Q: A phenylalanine sits on a helix of this target, a transcriptional regulator from the Terrabacteria group, with aspartates and an arginine close by.

The target reads: MRMAQTRTRELGPAARPVAVAEDLDDASAPKASGRVELPRHIRWSGPPLTYDLSDRADRARVYEQVLREGTEDDVRFYVDADQLRELWDELVLPPAVRRAWADWLGRHRREM

The starting nanobody reads: EVQLVESGGGLVQAGGSLRLSCVASGISLENALVAWYRQPPGNERDWVATIHYSYTKYADSVKGRFTVSRDNAKNTLYLQMNSLEPEDTATYYCWDHGQKIWGQGTLVTVSS

Predicted complex (target, then binder):
Amino acid sequence: MRMAQTRTRELGPAARPVAVAEDLDDASAPKASGRVELPRHIRWSGPPLTYDLSDRADRARVYEQVLREGTEDDVRFYVDADQLRELWDELVLPPAVRRAWADWLGRHRREM
Amino acid sequence: EVQLVESGGGLVQAGGSLRLSCVASGISLENALVAWYRQPPGNERDWVATIHYSYTKYADSVKGRFTVSRDNAKNTLYLQMNSLEPEDTATYYCWDHGQKIWGQGTLVTVSS
């Protein structure tokens, strides 16, 4: 957060609100599957990488990047709620992202 | 006010082609998660195709025959339907997952 230093008040690199798709647990929309490349706004640097969403390690890397960098619609497309629950303890996320999604997971707990 | 308006439906012989359009107003489709659905007479709506940025997915029943695309300058979603079969007869709808809105639909009738 930047205090007003110039004539205009300017935040530093904009702190983007964490995009939580509240309806992620709702049924029906087909999700990304199989081999994917992430859009540049999610994977900004480095050469393009292809991920295989059927591979657990690749899925974790995709989920980390989408939860960190994606919009709500990116999350709706790439992230499956049950797979997110399954992977949760393995994901490496910035603290704000982890807090926001931990809160969502607590509110949308699967019944036993 | 957000609106989606479908057009391009009509009567076509089996083996023919049609291109459907869905013009959006009040939102940009560029970053949206949008889809085509169809409702055959007397049946429920079925998913047909999804586009998110450059990524597309198709229902197995239309794969290889239908192509979804988007023209960002016209804020318009397209569905190119080739090799049409009588089973493709339906009212076709566009759907915006983020806004949770449907268009009014456009009827496609494929005669044998």

How do they meet?

A: Every structure and binding outcome here is predicted by computation, and none is measured. Numbering runs sequentially along each chain, with no antibody scheme. That phenylalanine is the target's Phe77, and the binder's Leu33, His52 and Tyr55 lie against it. The binder's framework Trp47 rests on target Pro30 in a neighbouring loop, while its Lys100 forms a salt bridge with target Asp23. Each round is compared with the template, meaning the best design so far.

Q: Is Y55R, in CDR2, harmful or helpful to the complex?

A: Very harmful, by prediction. Tyr55 touches target Phe77 and hydrogen-bonds to the backbone of target Glu37, whereas the arginine variant has no reliable placement. A long, charged side chain may suit this aromatic neighbourhood poorly.

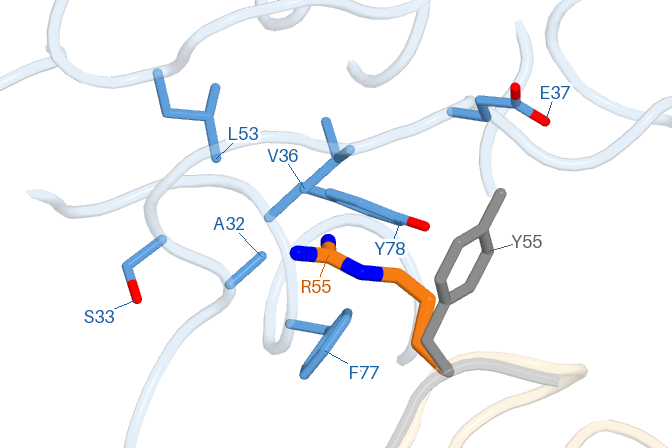
Y55R is shown with the old side chain gray, the new one orange and target residues blue, including Val36, Glu37 and Phe77. The close-ups each come from a single predicted structure, whose polar contacts are dashed; the text goes by what most predictions agree on, which may be fewer bonds.

Q: True or false: L33W with H52N would boost affinity.

A: False; predicted affinity falls sharply. In CDR1, Leu33 nestles against the target's Asp73, Arg76 and Phe77, while His52 in CDR2 hydrogen-bonds to target Asp74. No convincing complex emerges for the variant, and the blame cannot be divided between the substitutions.

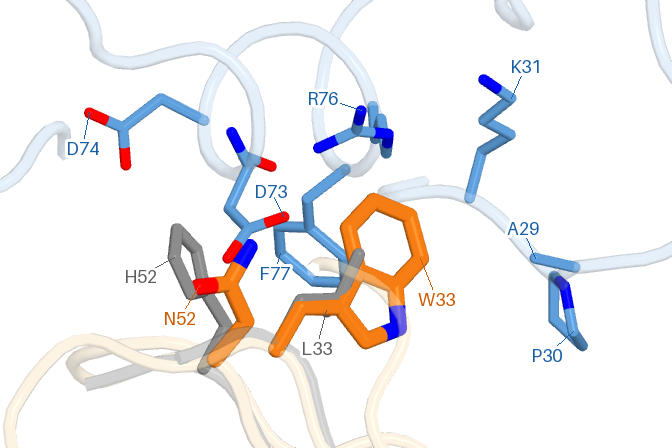
L33W and H52N appear near the target's Asp73, Asp74, Arg76 and Phe77.

Q: Is L33R with K57Y likely to strengthen binding?

A: No, it is expected to weaken it greatly. The pair replaces Leu33 at the helix and CDR2's Lys57, which hydrogen-bonds to the target's Ser33 and Lys31 backbone. The variant's position is too uncertain to show what either new side chain does.

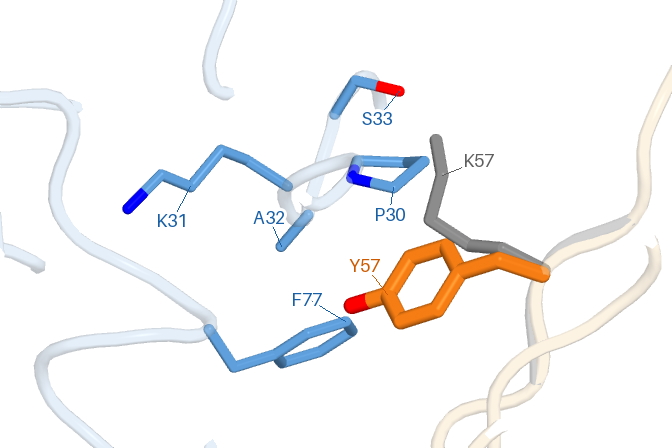
K57Y is drawn beside the target's Pro30, Lys31, Ser33 and Phe77.

Q: Is the H97F variant predicted to bind more strongly?

A: Yes, it appears stronger in the model and becomes the template. Both rings at this CDR3 position lie against target Ala29, which the binder's Trp47 now reaches too. A less polar ring plausibly makes a better partner for alanine's methyl group.

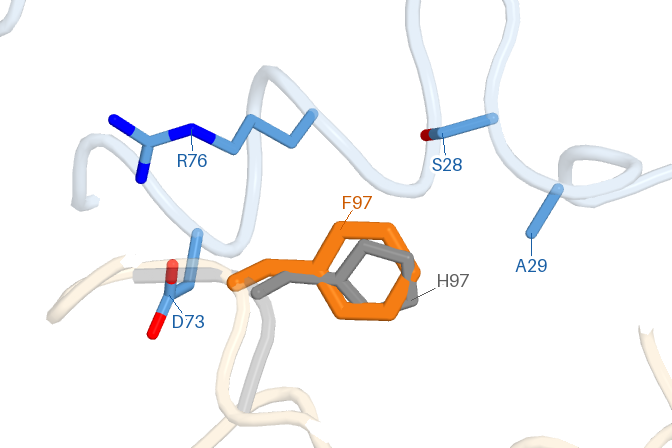
H97F is shown with the target's Ser28, Ala29, Asp73 and Arg76.

Q: Would you keep the L33A variant or drop it?

A: Drop it; predicted binding suffers badly, and no dependable arrangement remains. Alanine is probably too short to fill the space that leucine occupies among the target's Asp73, Arg76 and Phe77. Even charged residues offer carbon-rich stems for such packing.

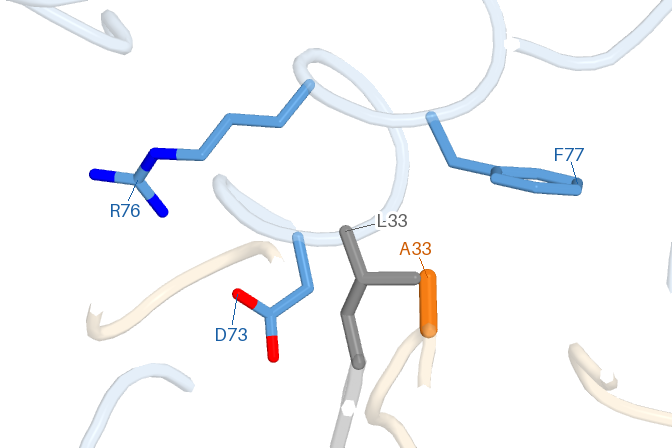
L33A faces the target's Asp73, Arg76 and Phe77.

Q: Could H52Y cost the binder some of its grip?

A: No, the computed grip stays about as before. Like histidine, tyrosine touches the target's Asp73 and Phe77 and hydrogen-bonds to Asp74. It adds packing and a backbone hydrogen bond at Asp74 without evident benefit, so the template retains His52.

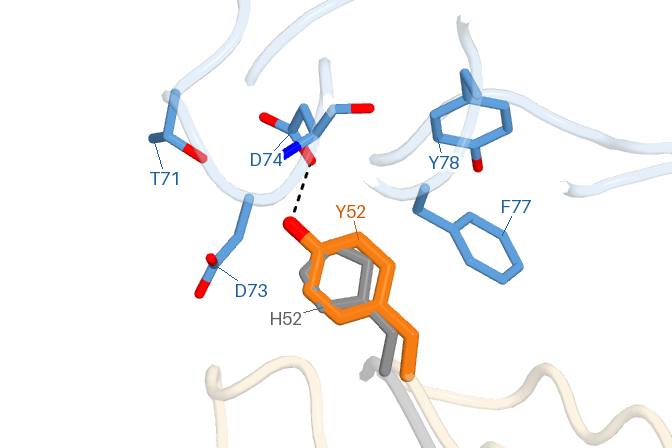
H52Y appears with the target's Asp73, Asp74, Phe77 and Tyr78.

Q: Does K57L help or harm the complex?

A: It is predicted to help, and it joins H97F in the template. Lysine's hydrogen bonds to the target's Lys31 backbone and Ser33 disappear, but leucine still lies along Lys31 and now meets Phe77. Covering that ring with a nonpolar side chain may be worth more than those polar links.

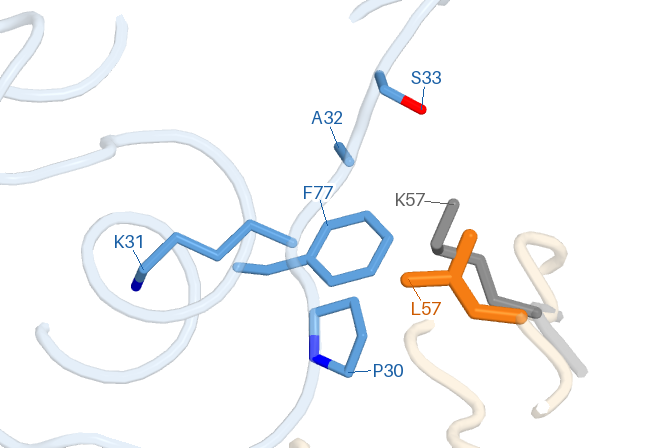
K57L is drawn among the target's Lys31, Ala32, Ser33 and Phe77.

Q: True or false: G98Q would raise affinity for the target.

A: False; modelled affinity stays level. Gly98 in CDR3 only grazes the target's Asp73 and Arg76. Glutamine hydrogen-bonds to target Glu72 and Arg76, and the binder's Thr50 gains contact with Phe77. The new bonds may merely replace bonds to water. Glycine stays.

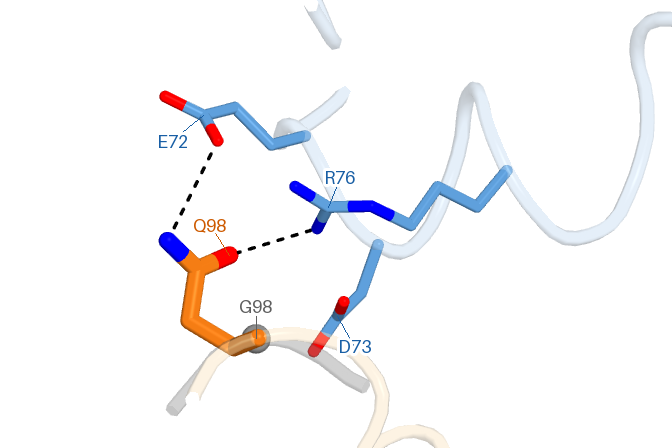
G98Q is shown beside the target's Glu72, Asp73 and Arg76.

Q: Is H52E likely to make binding stronger?

A: No, the prediction is much weaker binding. Histidine's hydrogen bond to target Asp74 gives way to a negative charge beside that aspartate, suggesting repulsion. Glutamate bonds to target His41, and the binder shifts. Its Tyr37 and Trp47 find new contacts, but its Leu33 loses the packing against Arg76 and a backbone hydrogen bond to Asp73.

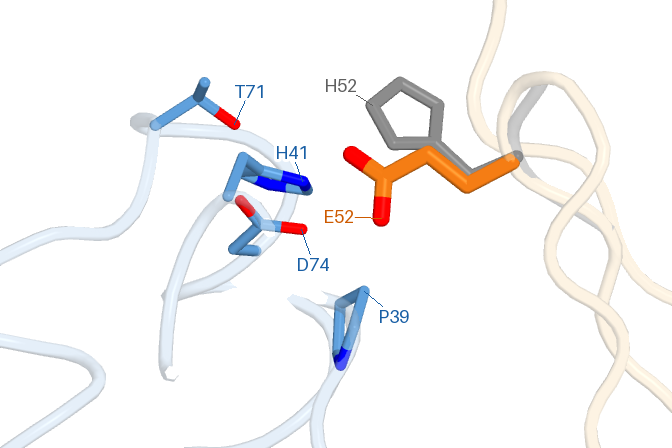
H52E appears near the target's Pro39, His41, Thr71 and Asp74.

Q: Is the variant with L33Y and F97L predicted to bind more strongly?

A: No, it is predicted to bind more weakly. Tyr33 retains contact with target Phe77 but trades packing on Asp73 and Arg76 for contacts with the loop's Ala29 and Pro30. Leu97 settles against target Ala29 and Arg76, which Phe97 only brushes in this template. Poorer helix packing at position 33 could explain the decline, though neither substitution is isolated.

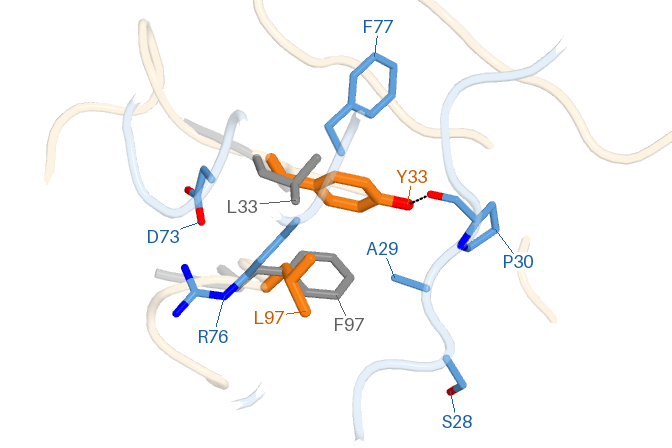
L33Y and F97L are drawn with the target's Ala29, Pro30, Arg76 and Phe77.

Q: Would you keep L57Y or drop it?

A: Drop it; computed binding is far worse. Leu57 fits between the target's Lys31 and Phe77, while the tyrosine variant cannot be placed with confidence. The broad, rigid ring may not fit where leucine or a flexible lysine can.

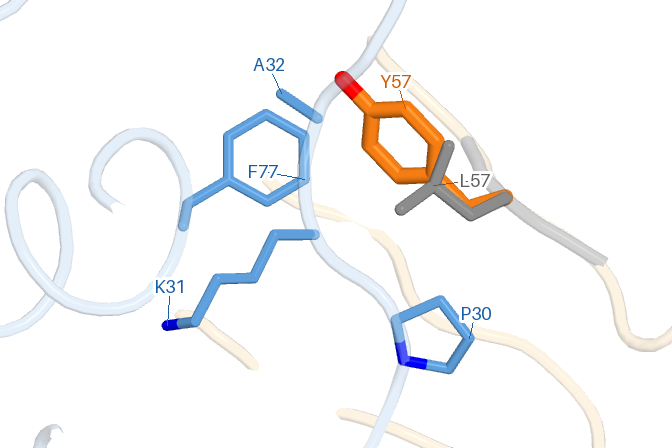
L57Y is shown near the target's Pro30, Lys31, Ala32 and Phe77.

Q: Could N31T with Y55A loosen the binder's grip?

A: No, the predicted grip tightens, and both enter the template. Position 31 in CDR1 scarcely reaches target Asp73 before or after. Ala55 gives up tyrosine's contacts with target Glu37 but still touches Phe77. Meanwhile the binder's Thr50 meets Phe77, and its Leu57 reaches target Ala32. A smaller residue might let CDR2 settle closer, but the credit belongs to the pair.

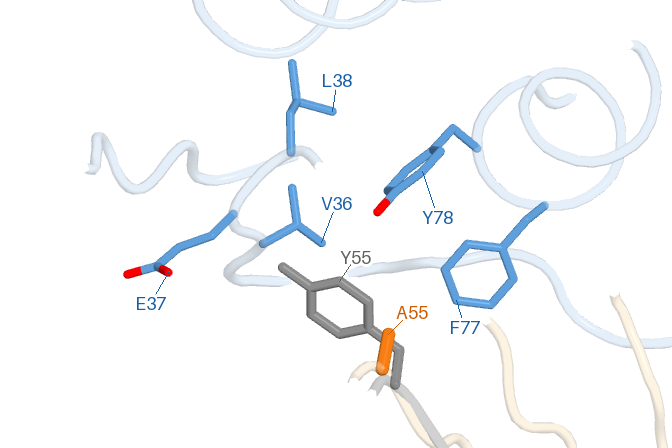
Y55A appears beside the target's Val36, Glu37, Phe77 and Tyr78.

Q: Is S54G harmful or helpful?

A: Neither; it is predicted to be roughly neutral. Neither serine nor glycine makes lasting contact with the target from this CDR2 position, which probably explains the indifference. The template keeps Ser54.

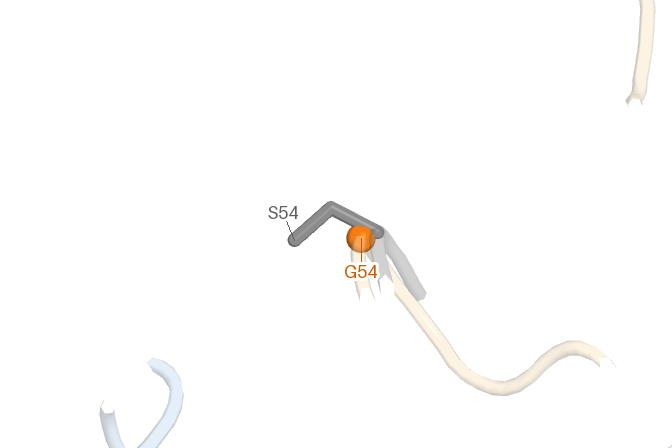
S54G is shown with no target residue close enough to draw.

Q: True or false: Y53F would boost the binder's affinity.

A: False; expected affinity holds about steady, and Tyr53 stays. Either ring in this CDR2 spot rests on the target's Pro39 and His41, so the hydroxyl seems to contribute little.

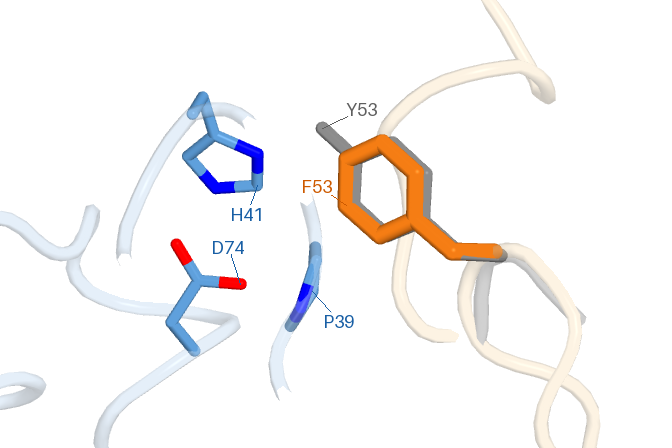
Y53F is drawn with the target's Pro39, His41 and Asp74.

Q: Is L33W alone likely to strengthen binding?

A: No, modelled binding becomes far weaker. Tryptophan touches the target's Asp73, Arg76 and Phe77 just as leucine does, while the binder's Leu57 loses target Ala32. Extra bulk may disturb the fit, but the contacts do not explain so large a drop.

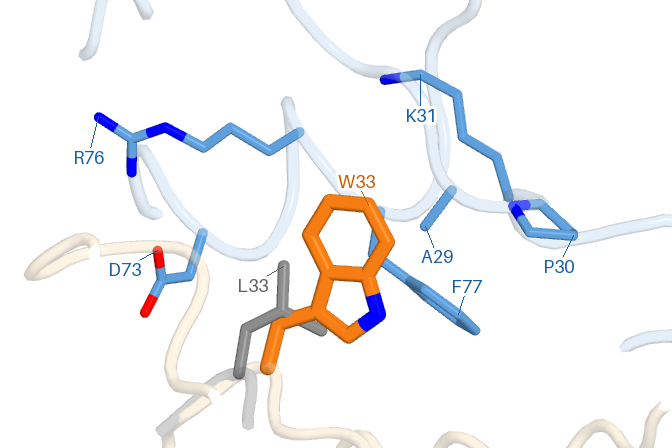
L33W appears among the target's Ala29, Asp73, Arg76 and Phe77.

Q: Is the variant combining H52L and F97R predicted to bind more tightly?

A: No, it comes out comparable in the prediction, and the template stands. Leu52 still touches the target's Asp73 and Phe77 but lacks the hydrogen bond to Asp74. Arg97 leaves target Ala29, forms a salt bridge and hydrogen bond with Asp23, and lies against Ser28 and the like-charged Arg76. The binder's Lys100 gains a salt bridge to target Asp26, while its Leu57 loses Ala32. Gains and losses may cancel.

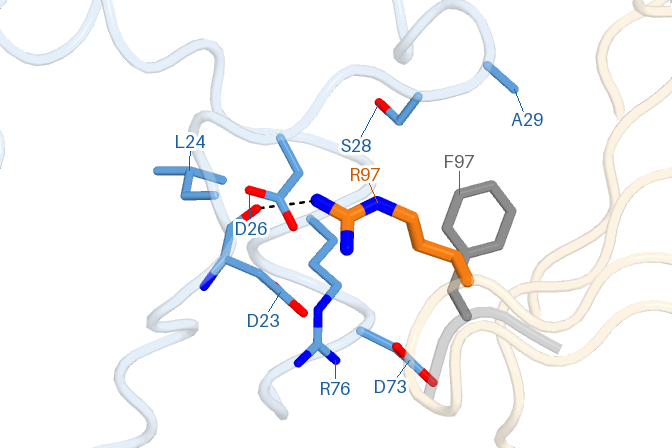
F97R is shown with the target's Asp23, Asp26, Ser28, Ala29 and Arg76.

Q: On the current template, would you keep H52Y or drop it?

A: Either way; predicted binding hardly shifts, so His52 remains. Tyrosine again preserves histidine's contacts and adds packing and a backbone hydrogen bond at target Asp74. Additional contacts need not make a better design.

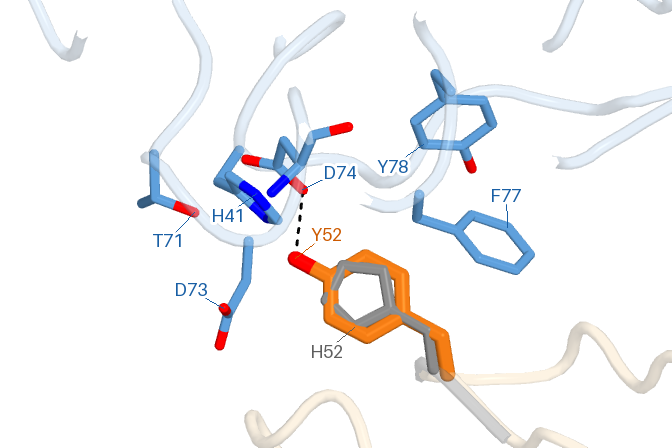
H52Y is drawn near the target's His41, Asp73, Asp74 and Phe77.

Q: Could L33I with K100R cost the binder some grip?

A: Yes, the computed grip loosens drastically, leaving no trustworthy picture of the complex. In the template, Leu33 sits against the target helix, and CDR3's Lys100 pairs with target Asp23 near Arg76. The substitutions preserve nonpolar character and charge respectively, so shape may be the problem, but either could be responsible.

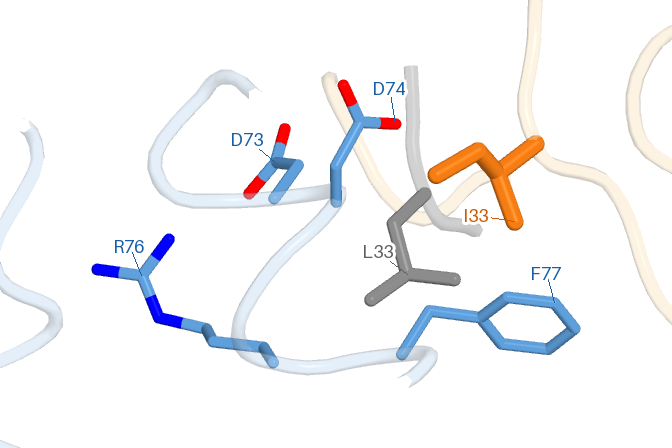
L33I appears beside the target's Asp73, Asp74, Arg76 and Phe77.

Q: Which design is best overall?

A: The one carrying N31T, Y55A, K57L and H97F, which is predicted to bind far better than the start.

Its sequence is: EVQLVESGGGLVQAGGSLRLSCVASGISLETALVAWYRQPPGNERDWVATIHYSATLYADSVKGRFTVSRDNAKNTLYLQMNSLEPEDTATYYCWDFGQKIWGQGTLVTVSS

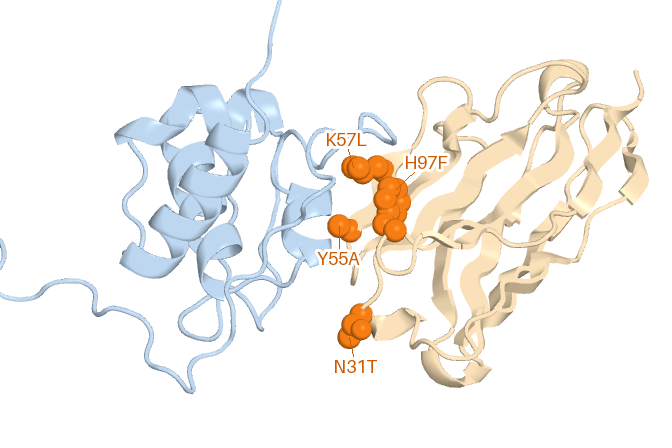
The whole final complex shows the target in pale blue and the binder in pale orange, with side chains that differ from the start as orange spheres.

Q: What does this target want from a binder?

A: The predictions favor compact packing around target Phe77, supplied by the binder's Leu33, Thr50, His52, Ala55 and Leu57. Leucine is preferred at 33, where both alanine and tryptophan fare far worse. At 57, leucine beats lysine and tyrosine. Alanine suits 55, at least alongside Thr31. Position 52 accepts histidine or tyrosine, each able to touch Phe77 and bond to target Asp74, and it tolerates leucine when paired with Arg97.

Around that core, they favor phenylalanine over histidine at 97, near target Ala29, and accept tyrosine or phenylalanine at 53, against target Pro39 and His41. The binder's Trp47 on Ala29 and Pro30, and its Lys100 opposite Asp23, complete the modelled interface, though neither is varied alone.

They argue against a negative charge at 52, arginine at 55, and bulky aromatic rings at 33 or 57. Extra hydrogen bonds from 52 or 98 bring no clear predicted gain, so a close fit around Phe77 appears to matter more.